A methionine of the target lay against both helices of the starting binder, within a largely helical, nonpolar surface bordered by acidic side chains. The target was a YbaB/EbfC family DNA-binding protein from Halobacteria, possibly a single domain of it, and the binder was a 74-residue minibinder. All structures were models, and every effect on binding was predicted from them rather than measured.

Target sequence: MAQELPDELTNLSEEEKEARKQRLLDESRQTRQDLEAEQQDLLDSLGEEHGGDLIETTVTLPGDNVATIEVLINGELINRMSRVESMLSALDDPQPGDLEKIERAMDDAAGVLADMTVEAKYSKEVFYEVYRLHGPEALGTHVEAAFDAIEAEMERRSGTANGFREE

Starting binder: SAAEEIAEIIAELAEVVAAMIKLMKKYIANGGFSDPEEKQLAKLFKMFGKLFKKLFKLLAKAENEDDDDDDDDD

Computed backbone of the complex, before any changes:
């Protein structure tokens, strides 16, 4: 009859070695999670410190509509521009009278305007009705006016208030 | 042709959008812009608006070319 105590102690030692290995792997995993949390806290802090990076302006849209435009350079803006890129892909090789492609593009454009417009009354549906009432050029005019206002505000905020500018 | 002009505007818009996304990702990674980078993004916003309006103007014109309102073969 084999002694059970030495074999059990040997087996416990092997399980203890494996448990130590698992603890080291868990600590490495925890260290990576801690680093990711620190990176996220840094990104959040940079966003708060760059609260002055909020581009806020007003624009008078065609039809005597006044809207407040807010743009913050963040992941949501990147996602919005990625949706625009998808819209452009859907319009690749458009044909005259392709109403389905035009309607989809107008829906995406209305979404872009609504996403950057503060007042809730300027919903995606409201901007889409611009297309239905005034044609697609009118919606394009609204997008241009909004982006012109954004550009003008960014120029105003640059370090060139006295006309000096760094290259 | 109108179709070629629309395709050219779409290609230019796609390049502008890609450049905007690249700059905004750099902003997030670096926690800000240098002055040249900020001016470049401002330019891209303006270019986007202009090209976007031109695209929809061309799309509207292309739709109307199916009417025959200028077809006068007297």
């Amino acid at each position: 009859m084999a002694q059970e105590l030495p074999d059990e102690l040997t087996n416990l030692s092997e399980e203890e070695k494996e448990a130590r290995k698992q603890r080291l792997l868990d600590e490495s995993r925890q260290t990576r999670q801690d680093l990711e949390a620190e990176q996220q806290d840094l990104l959040d802090s940079l966003g708060e410190e760059h609260g002055g990076d909020l581009i806020e302006t007003t624009v008078t849209l065609p039809g005597d509509n006044v809207a407040t435009i807010e743009v913050l350079i963040n992941g949501e803006l990147i996602n919005r521009m990625s949706r625009v890129e998808s819209m452009l892909s859907a319009l690749d090789d458009p044909q005259p009278g392709d109403l389905e492609k035009i309607e989809r593009a107008m829906d995406d454009a209305a979404g872009v305007l609504a996403d950057m417009t503060v007042e809730a009354k300027y919903s995606k549906e409201v901007f889409y009705e611009v297309y239905r009432l005034h044609g697609p050029e009118a919606l394009g005019t609204h997008v241009e006016a909004a982006f012109d206002a954004i550009e003008a505000e960014m120029e105003r905020r640059s370090g060139t208030a006295n006309g000096f500018r760094e290259e | 042709s109108a179709a070629e002009e629309i395709a050219e505007i779409i290609a230019e818009l796609a390049e502008v959008v890609a450049a905007m996304i690249k700059l905004m990702k750099k902003y997030i990674a670096n926690g800000g812009f240098s002055d040249p980078e900020e001016k470049q993004l401002a330019k891209l916003f303006k270019m986007f608006g202009k090209l976007f309006k031109k695209l929809f103007k061309l799309l509207a014109k292309a739709e109307n070319e199916d009417d025959d309102d200028d077809d006068d073969d007297d």

That methionine, M81, met the binder's first helix along with target residues I78 and L88. The second helix ran past the target's M154, F147, M106 and P136. Each trial made one or more substitutions in the best binder so far, called the reference, and was compared with it.

## Trial 1: position 56

F56→M, in the second helix, was predicted to boost binding. The phenylalanine had rested on target residues A105, M106, A109, P136 and G140. Methionine kept M106, P136 and G140 but left both alanines, and the binder's F48 lost M81. Since contacts were shed, the gain may have come from a flexible chain fitting more easily than a rigid ring. This variant became the reference.

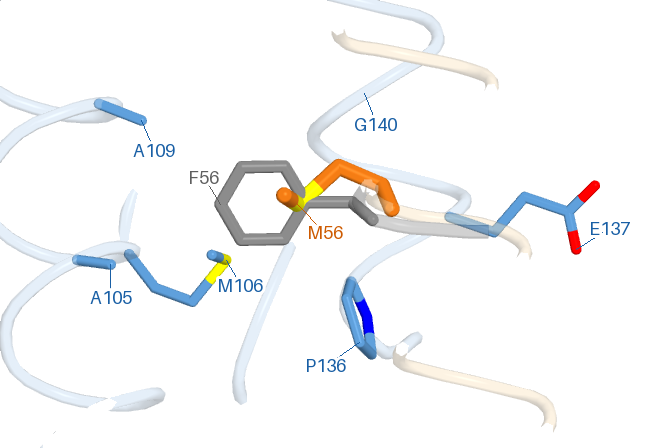
F56→M, with the old side chain in gray, the new one in orange and target residues, including M106, P136 and G140, in blue. These views use one predicted model apiece and draw its polar contacts as dashes; some don't hold up in repeat predictions, and the text doesn't count them.

## Trial 2: positions 6, 20 and 41

With I6→V, M20→V and L41→W, predicted affinity was much lower. In the first helix, V6 still met the target's P94, but the shortened residue 20 only grazed M81. In the second, W41 added the target's I55 and I73 to M154, while binder residues A42, K53 and A60 each lost a partner. Thinner cover of M81 or displacement by the bulky indole could have been responsible.

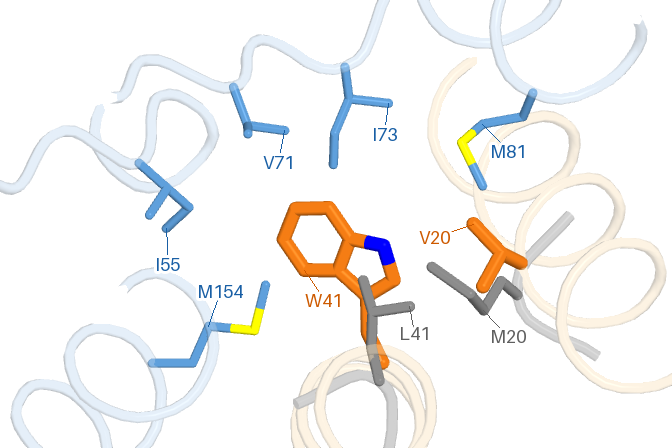
L41→W and M20→V near target residues I55, I73, M81 and M154.

## Trial 3: position 13

L13→F was predicted to be harmless but no improvement. The ring kept the leucine's contact with target L88 and also reached M106. Nearby first-helix residues gained contacts too, but farther along, the binder's M24 left M81 and its Y27 lost a hydrogen bond to D53. These shifts may have cancelled, and the reference stood.

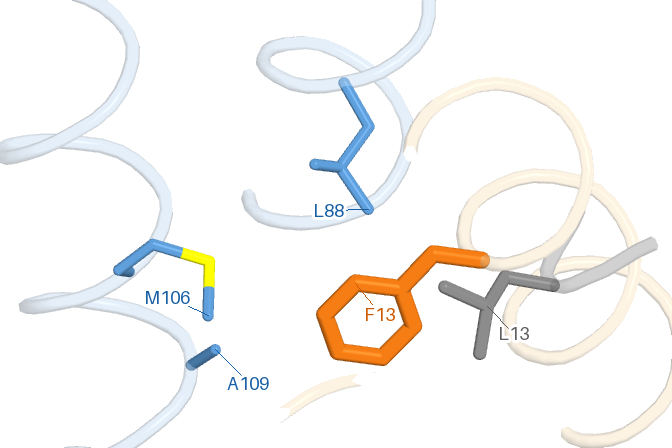
L13→F beside target residues L88, M106 and A109.

## Trial 4: position 42

The calculation strongly disfavored A42→D. This second-helix alanine had sat against the target's E151 and M154. Aspartate retained M154 but brought a negative charge close to E151 and E155, and the salt bridge from binder K46 to target D148 disappeared. Repulsion between the carboxylates was the likeliest cause.

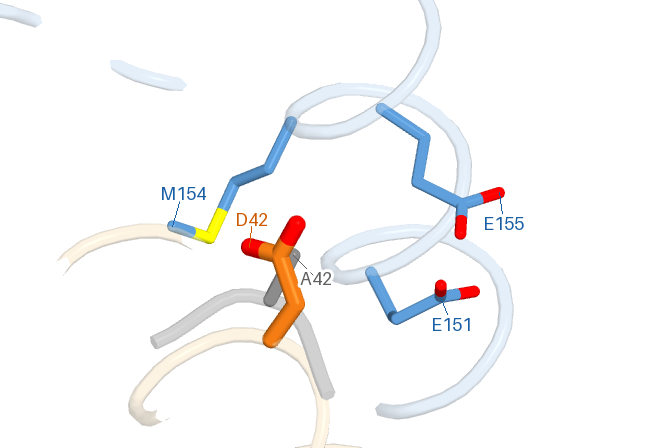
A42→D beside target residues E151, M154 and E155.

## Trial 5: position 63

E63→A left predicted affinity essentially unchanged. Late in the second helix, the glutamate had only brushed the target's L99, I102, Y131 and P136, and alanine had no lasting partner. Such glancing contacts apparently contributed little, and E63 was kept.

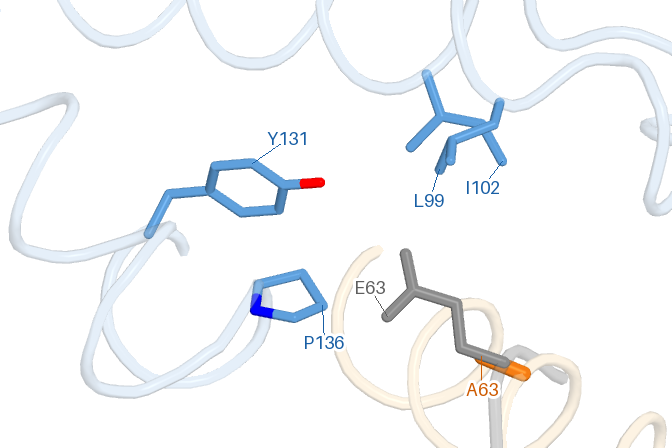
E63→A near target residues L99, I102, Y131 and P136.

## Trial 6: position 66

By the score, D66→Q was neither superior nor inferior. The aspartate, near the binder's acidic tail, had made no persistent contact, whereas glutamine lay against the target's P96. This peripheral addition seemed to count for little and was not adopted.

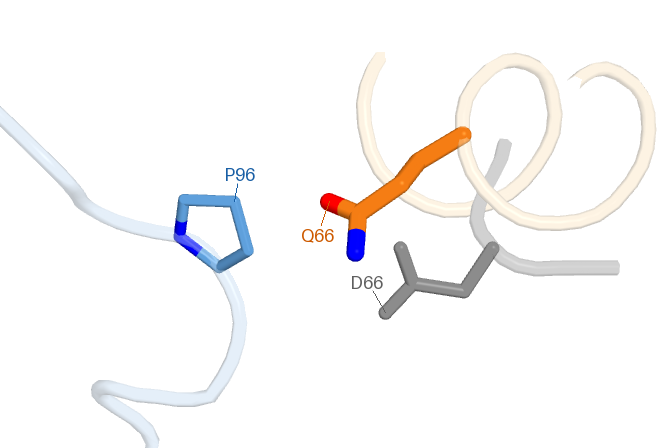
D66→Q beside target residue P96.

## Trial 7: positions 20, 33 and 48

Together, M20→L, F33→Y and F48→E were predicted to be very harmful. In the reference, M20 had touched the target's M81, the loop residue F33 had met I73, and F48 had lain on V84 and F147. The variant could not be placed reliably, so its contacts were unknown. Burying a carboxylate among nonpolar residues at position 48 was a plausible cause, though it was not tested alone.

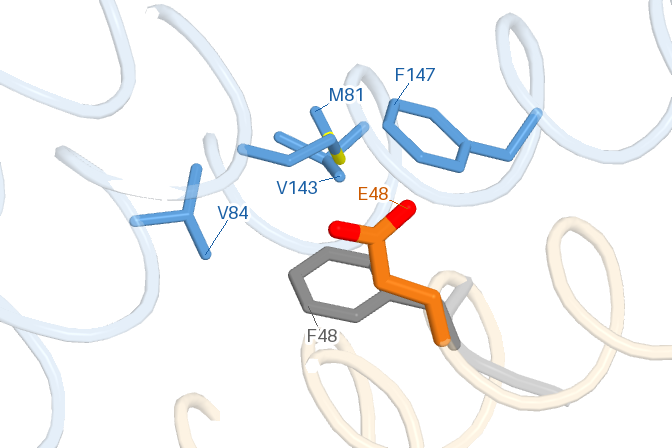
F48→E, with the variant laid onto the earlier design's pose, among target residues M81, V84, V143 and F147.

## Trial 8: positions 28, 38 and 56

The combination of I28→Y, E38→R and M56→L was predicted to diminish binding greatly. Y28 stayed on the target's N74, and R38 met S158 where glutamate had skimmed M154 and R157. L56 kept M106 but exchanged P136 and G140 for A105, A109 and L139, returning to the alanines that phenylalanine had touched. Branched leucine may have fitted less well than methionine, but the blame could not be apportioned. A new hydrogen bond from binder K53 to target T141 and a salt bridge from K57 to E137 did not compensate.

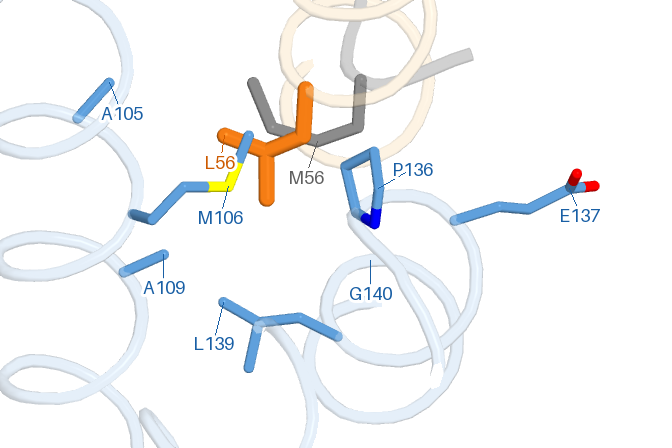
M56→L among target residues A105, M106, A109, P136, L139 and G140.

## Trial 9: position 50

K50→R made no appreciable difference to the calculation. Lysine and arginine alike sat at the margin of the target's E144, so one loosely engaged positive charge replaced another. The lysine stayed.

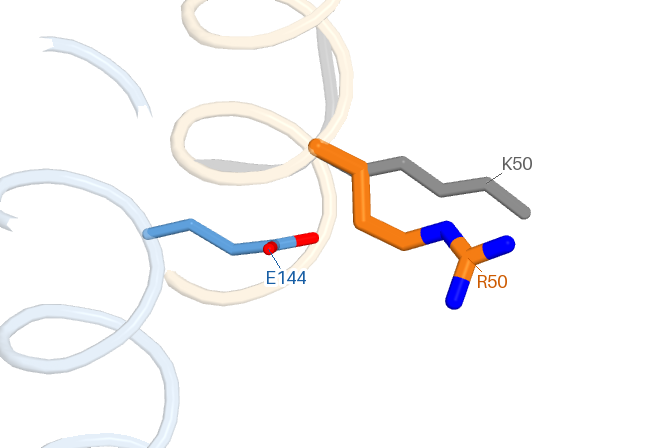
K50→R near target residue E144.

## Trial 10: positions 42, 59 and 60

A variant carrying A42→W, L59→Y and A60→G was far inferior by the score. Beyond the alanine's partners E151 and M154, W42 reached target residues I55, V71, I73 and I150. However, the binder's F45 lost M154 and its K46 lost the D148 salt bridge. Y59 met the target's I102 where leucine had been unengaged, and G60 nearly let go of P136. The indole may have crowded its neighbors, and glycine may have weakened the helix.

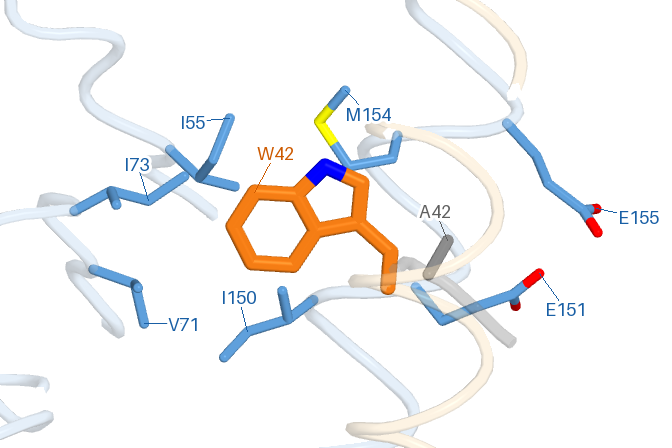
A42→W among target residues I55, V71, I73, I150, E151 and M154.

## Trial 11: positions 33, 38 and 52

Predicted affinity was higher with F33→L, E38→F and F52→Y. In the loop, residue 33 traded contact with the target's I73 for a main-chain hydrogen bond to H50. At position 38, a barely engaged glutamate gave way to a ring lying on target H50, I55 and M154. Y52 kept the phenylalanine's contacts with A109, G140 and V143, added M106 and L139, and hydrogen-bonded to the M106 backbone.

The first helix shifted much as it had with L13→F, gaining the target's P94, I102 and M106 while M24 left M81 and Y27 left D53. Added nonpolar burial and a satisfied hydroxyl could both have helped, but no substitution was isolated. All three passed into the new reference.

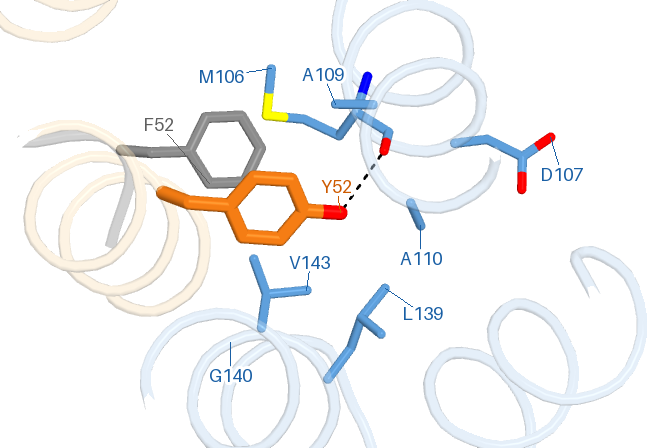
F52→Y among target residues M106, A109, L139, G140 and V143.

## Trial 12: position 27

Y27→F proved neutral in the calculation. This first-helix tyrosine had lain on the target's G51 and I73 and hydrogen-bonded to the backbone of G52. Phenylalanine touched all three without that bond, suggesting that the hydroxyl was dispensable. The reference was unchanged.

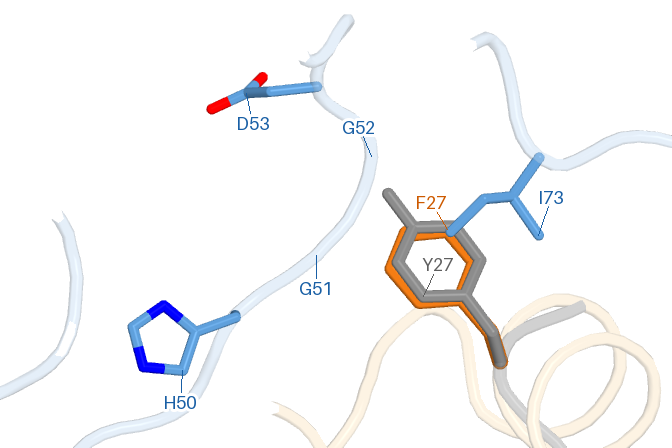
Y27→F beside target residues G51, G52 and I73.

## Trial 13: position 60

With A60→Q, predicted binding stayed about level. Glutamine preserved the alanine's contact with target P136 and added a hydrogen bond to the E137 backbone. The cost of ordering and desolvating a long polar chain may have offset that bond, and alanine was retained.

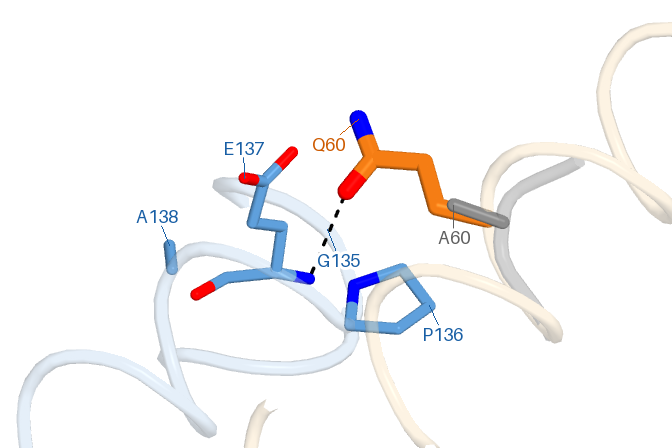
A60→Q beside target residues P136 and E137.

## Trial 14: positions 33, 38 and 59

L33→E, F38→I and L59→H were heavily disfavored by the calculation. E33 lost the main-chain bond to the target's H50, and I38 held only M154, giving up H50 and I55. Residue 59, which in this reference rested on the target's I102, moved to P136 as histidine. Binder Y27 swung from G51 and G52 back to D53. Release of the target's H50 loop offered one explanation, although the histidine might also have contributed.

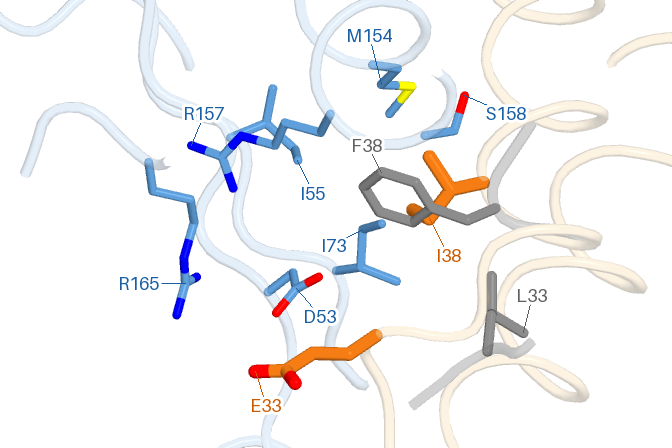
F38→I and L33→E near target residues D53, I55, I73 and M154.

## Trial 15: positions 24, 34 and 41

M24→I, S34→Q and L41→I were jointly predicted to be harmful. I24 still touched the target's I73, L77 and I78, and I41 still touched M154, while Q34 lost the serine's faint contact with E48, E49 and H50. Elsewhere, binder residues L13, Y27 and I28 lost M106, G51 and I78, respectively. The largely unchanged contacts at the substituted positions did not explain the decline, though β-branched side chains can sit less easily in helices.

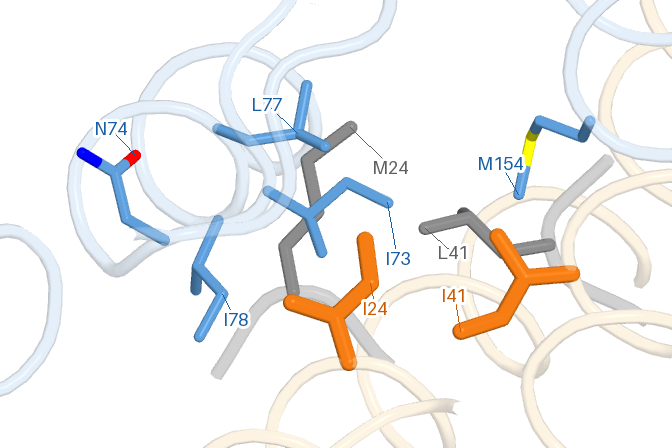
M24→I and L41→I near target residues I73, L77, I78 and M154.

## What the predictions favored

The best design was that of trial 11, which carried F33→L, E38→F, F52→Y and F56→M. It was superior to the start by the score, and its interface was modelled with confidence.

Final binder: SAAEEIAEIIAELAEVVAAMIKLMKKYIANGGLSDPEFKQLAKLFKMFGKLYKKLMKLLAKAENEDDDDDDDDD

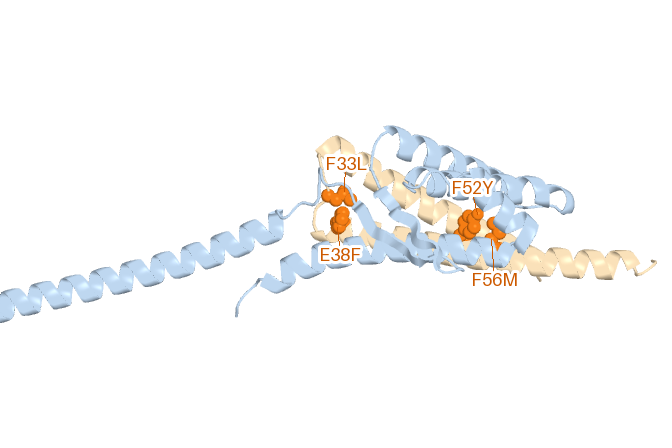
The final complex, with the target in pale blue, the binder in pale orange and side chains that differ from the start as orange spheres.

The predictions favored a nonpolar face on both helices. In the first, I10 covered the target's L88 and L91, while V17, M20, I21 and M24 lined the stretch from I73 to E85, including M81. In the second, F45 and F48 covered the target's F147, and K53 paired with E144. Flexible methionine was preferred to phenylalanine at position 56, against M106, P136 and G140. Leucine at 33, phenylalanine at 38 and tyrosine at 52 were favored as a set, engaging the target's H50, I55 and M154 and the backbone of M106.

The clearest thing to avoid was a negative charge at position 42, beside the target's E151 and E155, where small, neutral alanine served well. Tryptophan at 41 or 42, glutamate at 48, polar rings at 59 and replacements of M20 or M24 appeared only in disfavored combinations, so the evidence against each was weaker. The substitutions tried at 13, 27, 50, 60, 63 and 66 were tolerated singly, but extra contacts alone did not ensure higher predicted affinity.